# Shaping an antibody against a bacterial nucleoside phosphorylase

How can one binder cover exposed phenylalanine rings while also satisfying the charged side chains and backbone groups beside them? That is the problem posed by this patch of strands and loops on a bacterial pyrimidine/purine nucleoside phosphorylase.

Target sequence: MSDKFDNVSVGKKANVFFDGKCVSHSVFFPDGSRKTVGVILPGSQLTFNVGAPELMEITSGTCDVKIAGEAAFKTYTAGTSFKVAENGSFDIHAKDEVNYVCSFG

Starting antibody Fv: VH: EVKLQQSGAELVKPGASVKLSCTASGFTFTDSYMHWVKQRPGQGLEWIGRIYAGSGSTKYDPKFQGKATITVDMYSNIAYLRLTSLTSEDTAVYYCGRSVGLGPIYLWGAGTTVTVSS VL: DIELTQSPSSVPVTLGESVSISCRSSTSLLEDDNYSPLYWFLQRPGQSPQLLIYYATLRFSGVSDRFSGSGSGTDFTLRISRVEAGDFGVYYCLQGKYYPYTFGSGTKLEIK

The two are predicted to dock like this:
């Protein structure tokens, strides 16, 4: 995993969720696809509801995630990922500063 | 070179089936959403459906379920559209297109003309 | 299904003039990042569609800066400045938020 994206456009206005506990920017690739790159602040306990399916790749930090319909939280660290189905949801508990890349579809 | 090459024109009889192909090159095929779009003579564009080449997962416009089947051969980098029980309503140009990560259909084939004639 | 209403259905334009084309969605296309998966295409006579604008406002690579997109949610506009001969054809909007994806009915740009 590269620690940077090359040849991309970045939306200048940040996406701000949960009073600033989660902040991301939209990133657009040459083929026109979109991802978001973001951070969840330490100690945050957040619930996300998604429309399209999402892949959440953790790039740094440690979090516990419970995907709706699953029995328990699982721990994710740098280099790990989880998928959320269309119209699904997940709870995420950030143990420290959690950085991520979110892909759609 | 990034491109989608579509198979040649088809002249077919009512009631028959036809299978159109769209060969991809110059990119990682398994990252692709491959779309099919219909255009009847003198009319607008209709989205038929798409397949994610990495998994074979499909979505169709309900109007085309039972009419159209979208498949891929990920080893040959080909997307297919199979049309069955052909009628004059199926006479159209059929385009294939590529998108990535729910992005736009940024790459299009030249289209394949299907003519259904008795 | 999401209905995209394009207007006008055709517009005659003199070379060098500017024109705006409208696409209205029956349902909001806003995503959580405030982008809308609304795309604009040009289909020249005898050709396949060509992507111009994606996410309502972003110009695709290689597309002239004479093309610009605006709007979000439900109301979208494609503006074409200083129309050239190569701009004539049919313009389609496409929404990519909800399955099935749907095209607008098209706007034909023709020589006045």
């Amino acid at each position: 995993m590269s620690d940077k994206f090359d040849n991309v456009s970045v939306g200048k206005k940040a996406n701000v969720f949960f009073d600033g506990k989660c902040v991301s920017h939209s990133v657009f690739f040459p083929d026109g696809s979109r991802k978001t790159v973001g951070v969840i602040l330490p100690g945050s306990q957040l619930t996300f509801n998604v429309g399209a399916p999402e892949l959440m790749e953790i790039t740094s930090g440690t979090c516990d995630v419970k995907i709706a319909g699953e029995a328990a939280f699982k721990t994710y660290t740098a280099g790990t990922s989880f998928k959320v189905a269309e119209n699904g949801s997940f709870d995420i508990h950030a143990k420290d500063e959690v950085n991520y890349v979110c892909s759609f579809g | 070179e990034v491109k989608l090459q579509q198979s040649g024109a088809e002249l077919v009889k009512p009631g028959a089936s036809v299978k159109l192909s769209c060969t991809a090159s110059g990119f990682t095929f398994t990252d692709s959403y491959m779309h099919w779009v219909k255009q009847r003579p003198g009319q607008g564009l209709e989205w038929i459906g798409r397949i994610y080449a990495g998994s074979g997962s499909t979505k169709y416009d309900p109007k085309f379920q039972g009419k159209a089947t979208i498949t891929v051969d990920m080893y040959s980098n080909i997307a297919y559209l199979r049309l069955t029980s052909l009628t004059s309503e199926d006479t159209a140009v059929y385009y294939c297109g590529r998108s990535v990560g729910l992005g736009p259909i940024y790459l299009w084939g030249a289209g394949t003309t299907v003519t259904v004639s008795s | 299904d999401i209905e995209l209403t394009q207007s006008p259905s055709s517009v005659p334009v003199t070379l060098g003039e500017s024109v705006s084309i409208s696409c209205r969605s029956s349902t909001s296309l806003l995503e959580d990042d405030n982008y809308s998966p609304l795309y604009w295409f040009l289909q020249r006579p005898g050709q396949s569609p060509q992507l111009l604008i994606y996410y309502a406002t972003l110009r695709f690579s290689g597309v002239s800066d004479r093309f610009s997109g605006s709007g979000s949610g439900t109301d979208f506009t494609l503006r074409i400045s200083r129309v050239e001969a190569g701009d004539f054809g049919v313009y389609y909007c496409l929404q990519g938020k909800y399955y099935p994806y749907t095209f607008g009915s098209g706007t034909k740009l023709e020589i006045k």

All structures and outcomes here are computed, and none has been confirmed by experiment. Numbering runs sequentially along each chain. Binder residues are marked heavy or light, and all others belong to the target. Each design modifies the current lead, initially the starting antibody.

## Design 1

Heavy Gly101 grazes target Ser33, Arg34 and Phe104, heavy Leu102 rests on Phe104 and Gly105, and light Tyr35 covers Ser26 and Phe28. Do heavy G101Y, heavy L102Y and light Y35M together outperform the start?

No, they are predicted to underperform badly. No reliable complex emerges, so contacts cannot show which replacement is responsible.

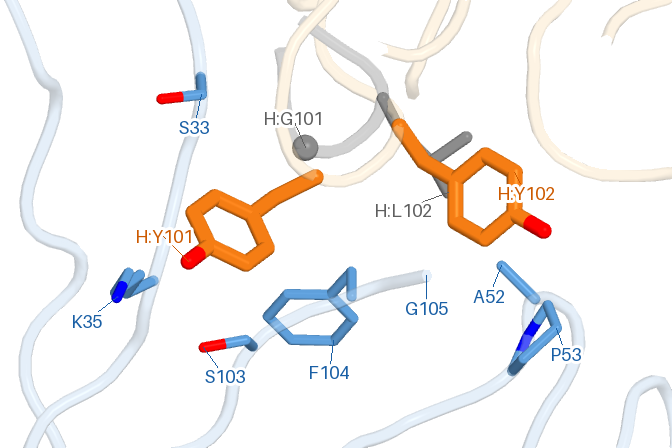
Heavy L102Y and G101Y near target Ser33, Phe104 and Gly105, with old side chains gray, new ones orange and target residues blue. Each close-up shows one of several predicted models, with close polar atoms joined by dashes; the description keeps to bonds found in a majority of the models.

## Design 2

Heavy Tyr33 hydrogen-bonds to the target's Gly105 backbone, light Leu58 touches Phe28, and light Phe60 meets Asp31. Will binding be looser after heavy Y33L, light L58K and light F60L?

Yes, far looser by prediction, with no dependable binding arrangement. Placing a charge beside Phe28 may be costly, but that replacement is not tested alone.

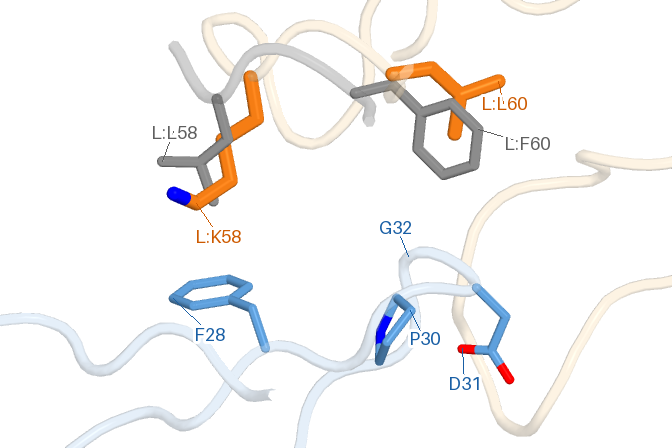
Light F60L and L58K beside target Phe28 and Asp31.

## Design 3

Heavy Val100 sits against target Asp31 and Ser33. Is heavy V100Q an upgrade or a downgrade?

A large predicted downgrade, leaving the antibody without a convincing placement. The longer, polar glutamine probably fits poorly where compact valine sits.

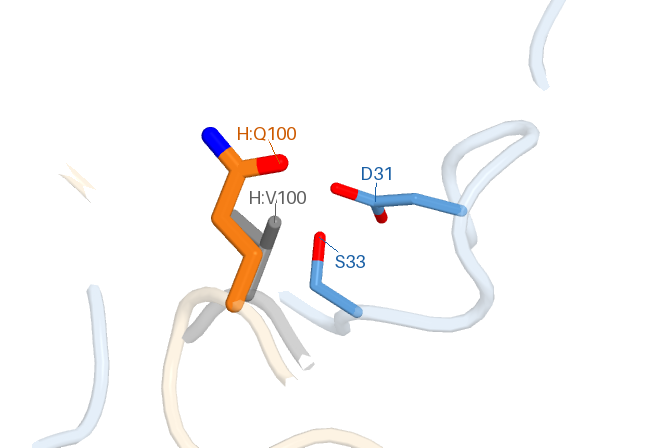
Heavy V100Q beside target Asp31 and Ser33.

## Design 4

Heavy Lys59 forms a salt bridge with target Glu86, heavy Gly101 skims the surface, and light Tyr55 lies against Phe28 and Arg34. How does combining heavy K59L, heavy G101D and light Y55F rate?

Harmful, according to the prediction. Heavy Asp101 pairs with Lys35 and light Phe55 keeps both contacts, but heavy Leu59 loses Glu86. That loss, or giving up a flexible glycine, may outweigh the new salt bridge.

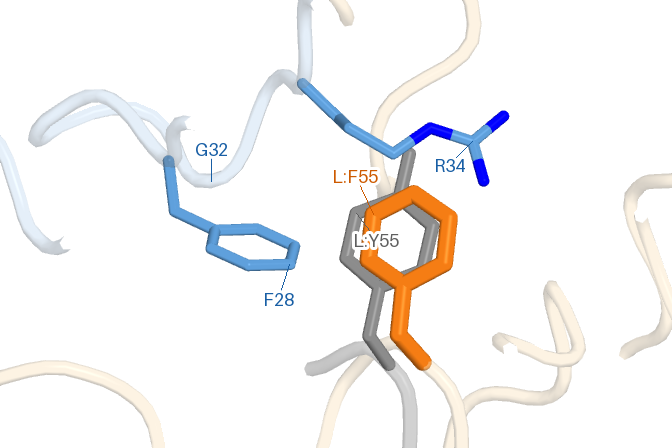
Light Y55F beside target Phe28 and Arg34.

## Design 5

Heavy Leu102 contacts target Phe104 and Gly105, while heavy Tyr106 leans on Asp31. Heavy L102G with heavy Y106N: keep or toss?

Toss, as predicted binding worsens. Heavy Gly102 only brushes Phe104, and heavy Val100 loses its packing. These losses may outweigh new polar links from heavy Asn106 to the Asp31 backbone, heavy Gly101 to the Arg34 backbone, and heavy Arg50 to Glu86.

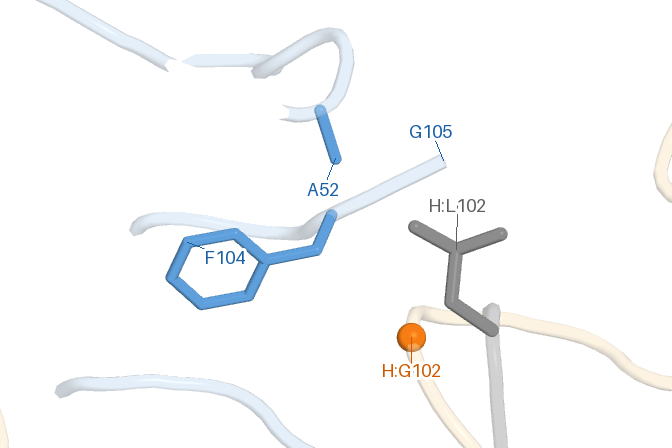
Heavy L102G near target Ala52, Phe104 and Gly105.

## Design 6

Heavy Leu102 still spans target Phe104 and Gly105. Does heavy L102I enhance affinity?

No, predicted affinity diminishes. Isoleucine retains only Phe104, while heavy Tyr33 loses its hydrogen bond and light Glu31 its salt bridge to Arg34. Branching closer to the backbone may shift how the loop sits.

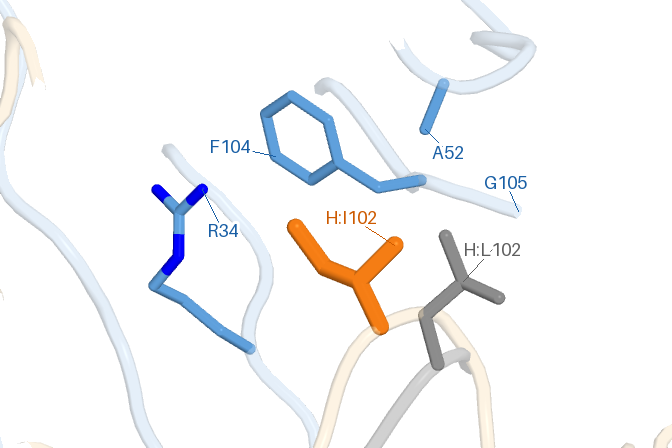
Heavy L102I near target Arg34, Phe104 and Gly105.

## Design 7

Heavy Tyr106 touches target Asp31, and light Tyr35 touches Ser26 and Phe28. Does heavy Y106M with light Y35I outperform the current lead?

Yes, it is predicted to, and both replacements carry forward. Heavy Met106 keeps Asp31, light Ile35 lies against Phe28 and Arg34, and light Asp33 gains Asn15, although some contacts elsewhere disappear. Isoleucine may suit the ring and arginine's hydrocarbon stem, but either replacement could supply the gain.

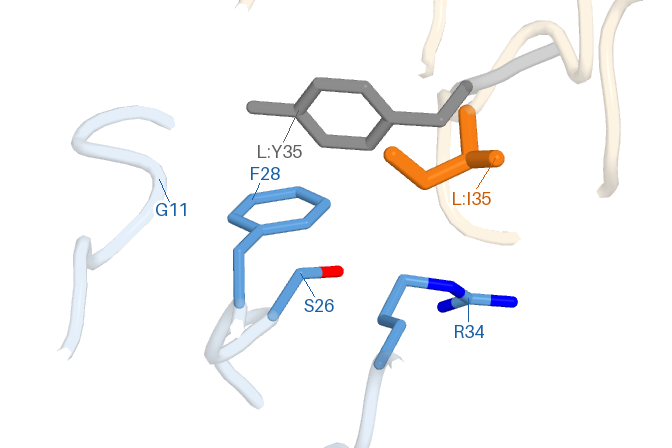
Light Y35I among target Ser26, Phe28 and Arg34.

## Design 8

Heavy Met106 meets target Asp31, while light Asp33 touches Asn15 and pairs with Arg34. Will the target be held less tightly after heavy M106Y and light D33L?

Yes, less tightly in the model. Heavy Tyr106 keeps Asp31, light Leu33 meets Phe17, and light Asp32 takes over the salt bridge. The substitute pairing may be poorer, or restoring tyrosine may undo an earlier benefit.

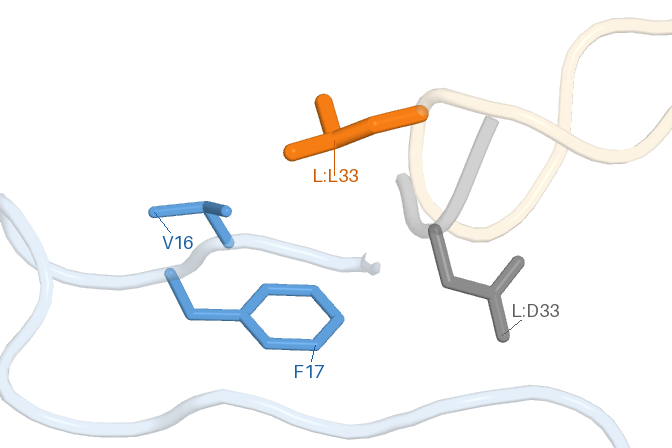
Light D33L near target Val16 and Phe17, with the old binder laid onto the new pose.

## Design 9

Light Tyr54, a framework residue, rests on target Gly32. Is light Y54F a step up or down?

A predicted step up, and it becomes the current lead. Light Phe54 touches both Phe28 and Gly32. Only a hydroxyl is removed, suggesting that this spot prefers a ring with no polar group to bury.

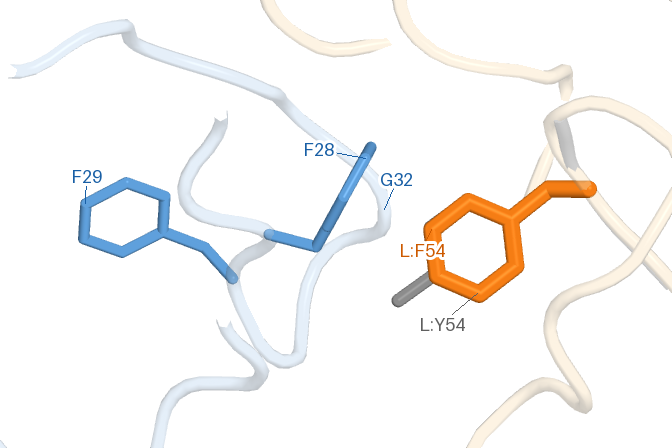
Light Y54F beside target Phe28, Phe29 and Gly32.

## Design 10

Heavy Ala53 has no consistent target contact, while heavy Leu102 meets Phe104 and Gly105. How does heavy A53P with heavy L102G rate?

Harmful to predicted binding. Neither new residue holds on to the target, so leucine's packing seems to go uncompensated. Proline may also constrain its own loop.

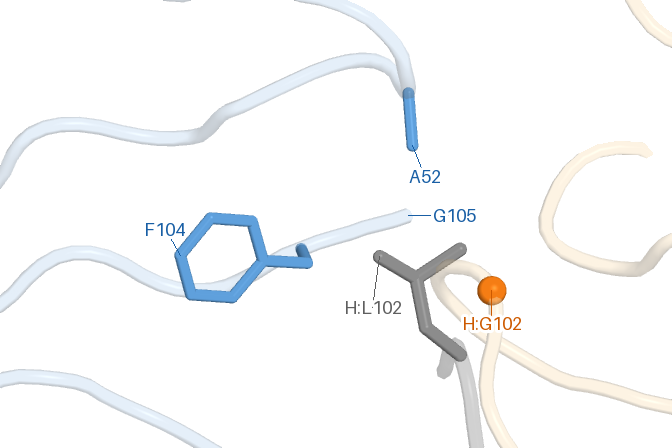
Heavy L102G beside target Phe104 and Gly105.

## Design 11

Heavy Val100 contacts target Asp31 and Ser33, and light Tyr55 covers Phe28 and Arg34. Heavy V100I with light Y55S: keep or toss?

Toss, because computed binding worsens sharply. Heavy Ile100 keeps only Ser33, and light Ser55 scarcely reaches Phe28. Losing the ring's broad surface is a plausible cause, as is enlarging the valine.

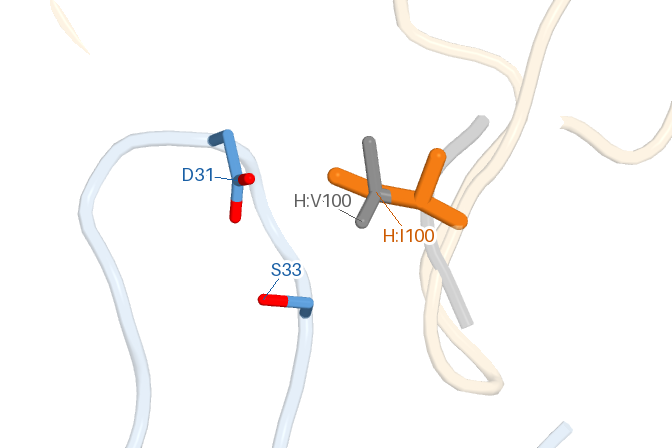
Heavy V100I beside target Asp31 and Ser33.

## Design 12

Heavy Asp31 makes no lasting contact, heavy Tyr33 touches target Gly105, and heavy Leu102 meets Phe104 and Gly105. Do the heavy replacements D31S, Y33T and L102G enhance affinity?

Yes, predicted affinity rises, and all three carry forward. Heavy Ser31 and heavy Thr33 have no steady partners, but heavy Gly102 bonds backbone to backbone with Phe104, as does heavy Gly101 with Arg34. Heavy Arg50 takes over Glu86 from heavy Lys59, and heavy Tyr52 reaches Pro53.

Designs 5 and 10 have the same glycine without the Phe104 hydrogen bond. Perhaps shrinking heavy Tyr33 lets the trimmed loop settle closer, though no single replacement can claim the credit.

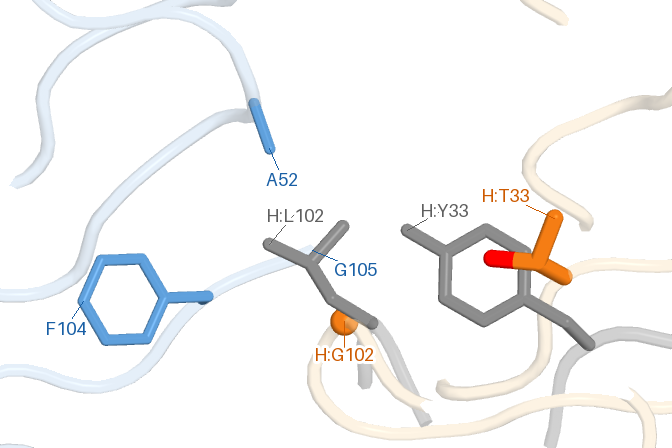
Heavy L102G and Y33T near target Ala52, Phe104 and Gly105.

## Design 13

Heavy Gly101 bonds to the target's Arg34 backbone, while light Ile35 and light Tyr55 both contact Phe28 and Arg34. Do heavy G101E, light I35F and light Y55L outperform the current lead?

No, they fall far behind in the prediction. Heavy Glu101 touches Phe104, light Phe35 meets Gly11 and Phe28, and light Leu55 keeps Phe28. All three positions lose Arg34, which likely contributes.

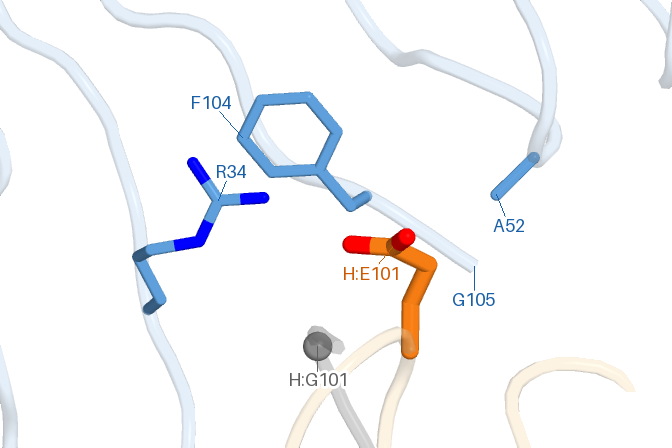
Heavy G101E near target Arg34 and Phe104, with the old binder laid onto the new pose.

## Design 14

Heavy Pro104 and light Phe54 both press against target Gly32. Will binding loosen after heavy P104G and light F54Y?

Yes, modelled binding is much looser. Heavy Gly104 hardly reaches Gly32, although light Tyr54 touches Phe28 and Gly32 and hydrogen-bonds to the Phe29 backbone. Losing proline's rigidity may hurt, and design 9 already argues against the hydroxyl.

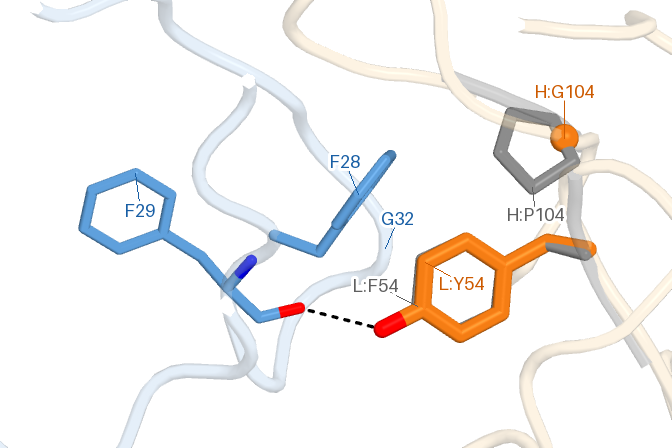
Light F54Y and heavy P104G around target Phe28, Phe29 and Gly32.

## Design 15

Heavy Met106 now only grazes target Asp31. Is heavy M106K an upgrade or a downgrade?

A steep predicted downgrade. Lysine hydrogen-bonds to the Asp31 backbone without forming a salt bridge, while heavy Val100 loses Asp31 and light Ser61 loses its bond to Pro30. The charge may be hard to accommodate without disturbing this target loop's other contacts.

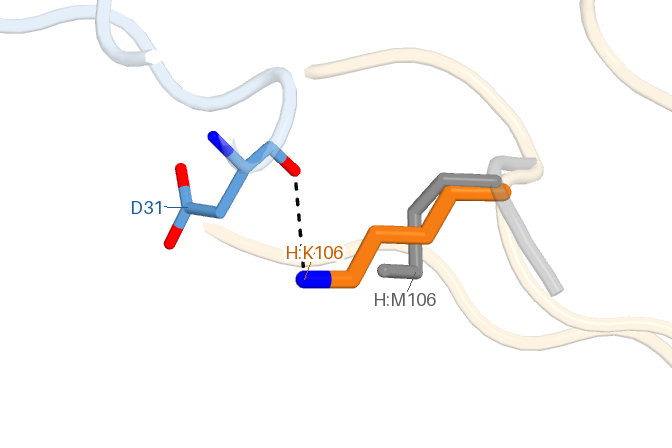
Heavy M106K beside target Asp31.

## Design 16

Light Asp33 touches target Asn15 and pairs with Arg34. How does light D33Y rate?

Harmful, the model suggests. Tyrosine reaches Asn15, Phe17, Thr36 and Phe104, but the salt bridge goes, along with hydrogen bonds from light Asn34 and light Ser61. Broader packing apparently cannot repay those polar losses.

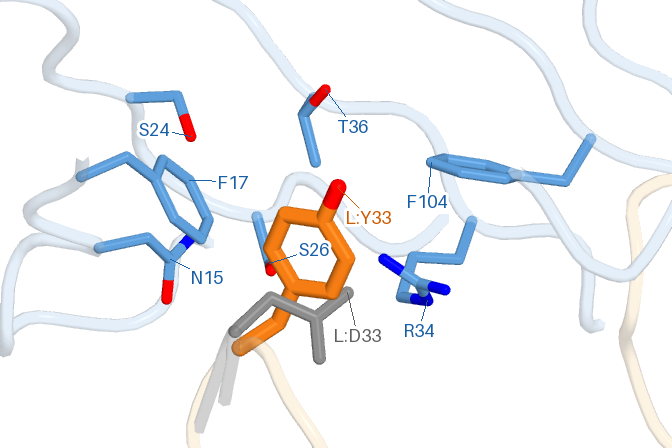
Light D33Y among target Asn15, Phe17, Arg34, Thr36 and Phe104.

## Design 17

Heavy Arg50 pairs with target Glu86, and heavy Pro104 rests on Gly32. Heavy R50G with heavy P104S: keep or toss?

Toss, since expected binding drops greatly. Heavy Gly50 loses contact, heavy Ser104 merely skims Gly32, and heavy Gly101 loses its backbone bond. Heavy Lys59 regains Glu86, but seemingly cannot offset a missing arginine and a more flexible loop.

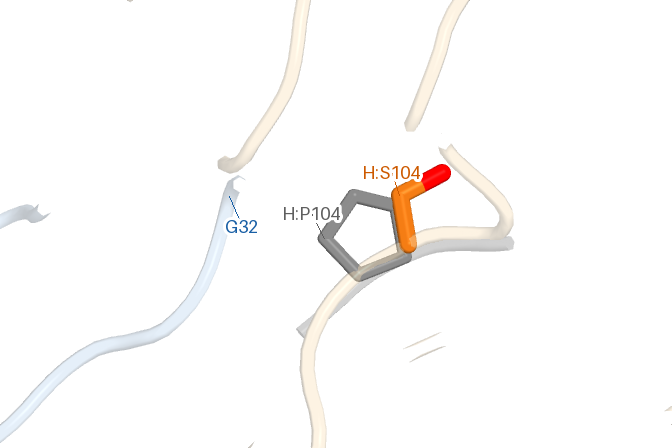
Heavy P104S beside target Gly32.

## What does this target want from a binder?

Design 12 is the best overall, with a confidently modelled interface and far better predicted binding than the start. It carries heavy D31S, Y33T, L102G and Y106M, plus light Y35I and Y54F.

Final sequence: VH: EVKLQQSGAELVKPGASVKLSCTASGFTFTSSTMHWVKQRPGQGLEWIGRIYAGSGSTKYDPKFQGKATITVDMYSNIAYLRLTSLTSEDTAVYYCGRSVGGGPIMLWGAGTTVTVSS VL: DIELTQSPSSVPVTLGESVSISCRSSTSLLEDDNISPLYWFLQRPGQSPQLLIFYATLRFSGVSDRFSGSGSGTDFTLRISRVEAGDFGVYYCLQGKYYPYTFGSGTKLEIK

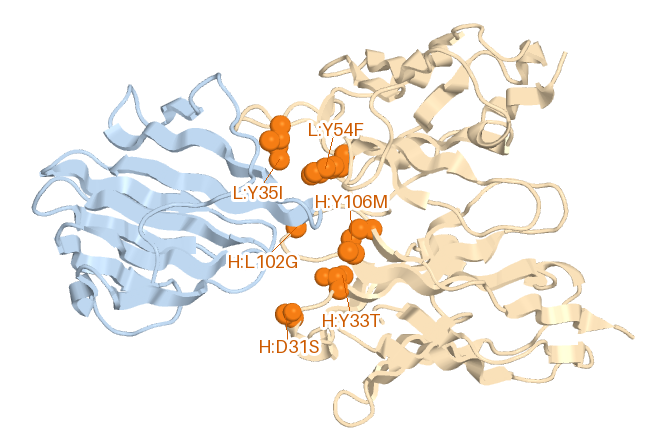
The final complex, with the target pale blue, the binder pale orange and side chains that differ from the start as orange spheres.

The predictions favor a compact heavy CDR-H3 loop. Heavy Gly101 and heavy Gly102 offer backbone hydrogen bonds to target Arg34 and Phe104, while heavy Val100 and heavy Pro104 fit against Asp31 and Gly32. Glycine at heavy 102 comes out ahead only alongside the replacements at heavy 31 and 33.

Around target Phe28 and Gly32, they favor nonpolar and aromatic cover from light Ile35, light Phe54, light Tyr55 and light Leu58. Charges work best with defined partners, light Asp33 with Arg34 and heavy Arg50 with Glu86, supported by hydrogen bonds from light Asn34 and light Ser61.

Single replacements argue against glutamine at heavy 100, isoleucine at heavy 102, lysine at heavy 106 and tyrosine at light 33 or 54. Combined ones caution, less directly, against enlarging heavy Gly101, replacing heavy Pro104 or removing the ring at light 55.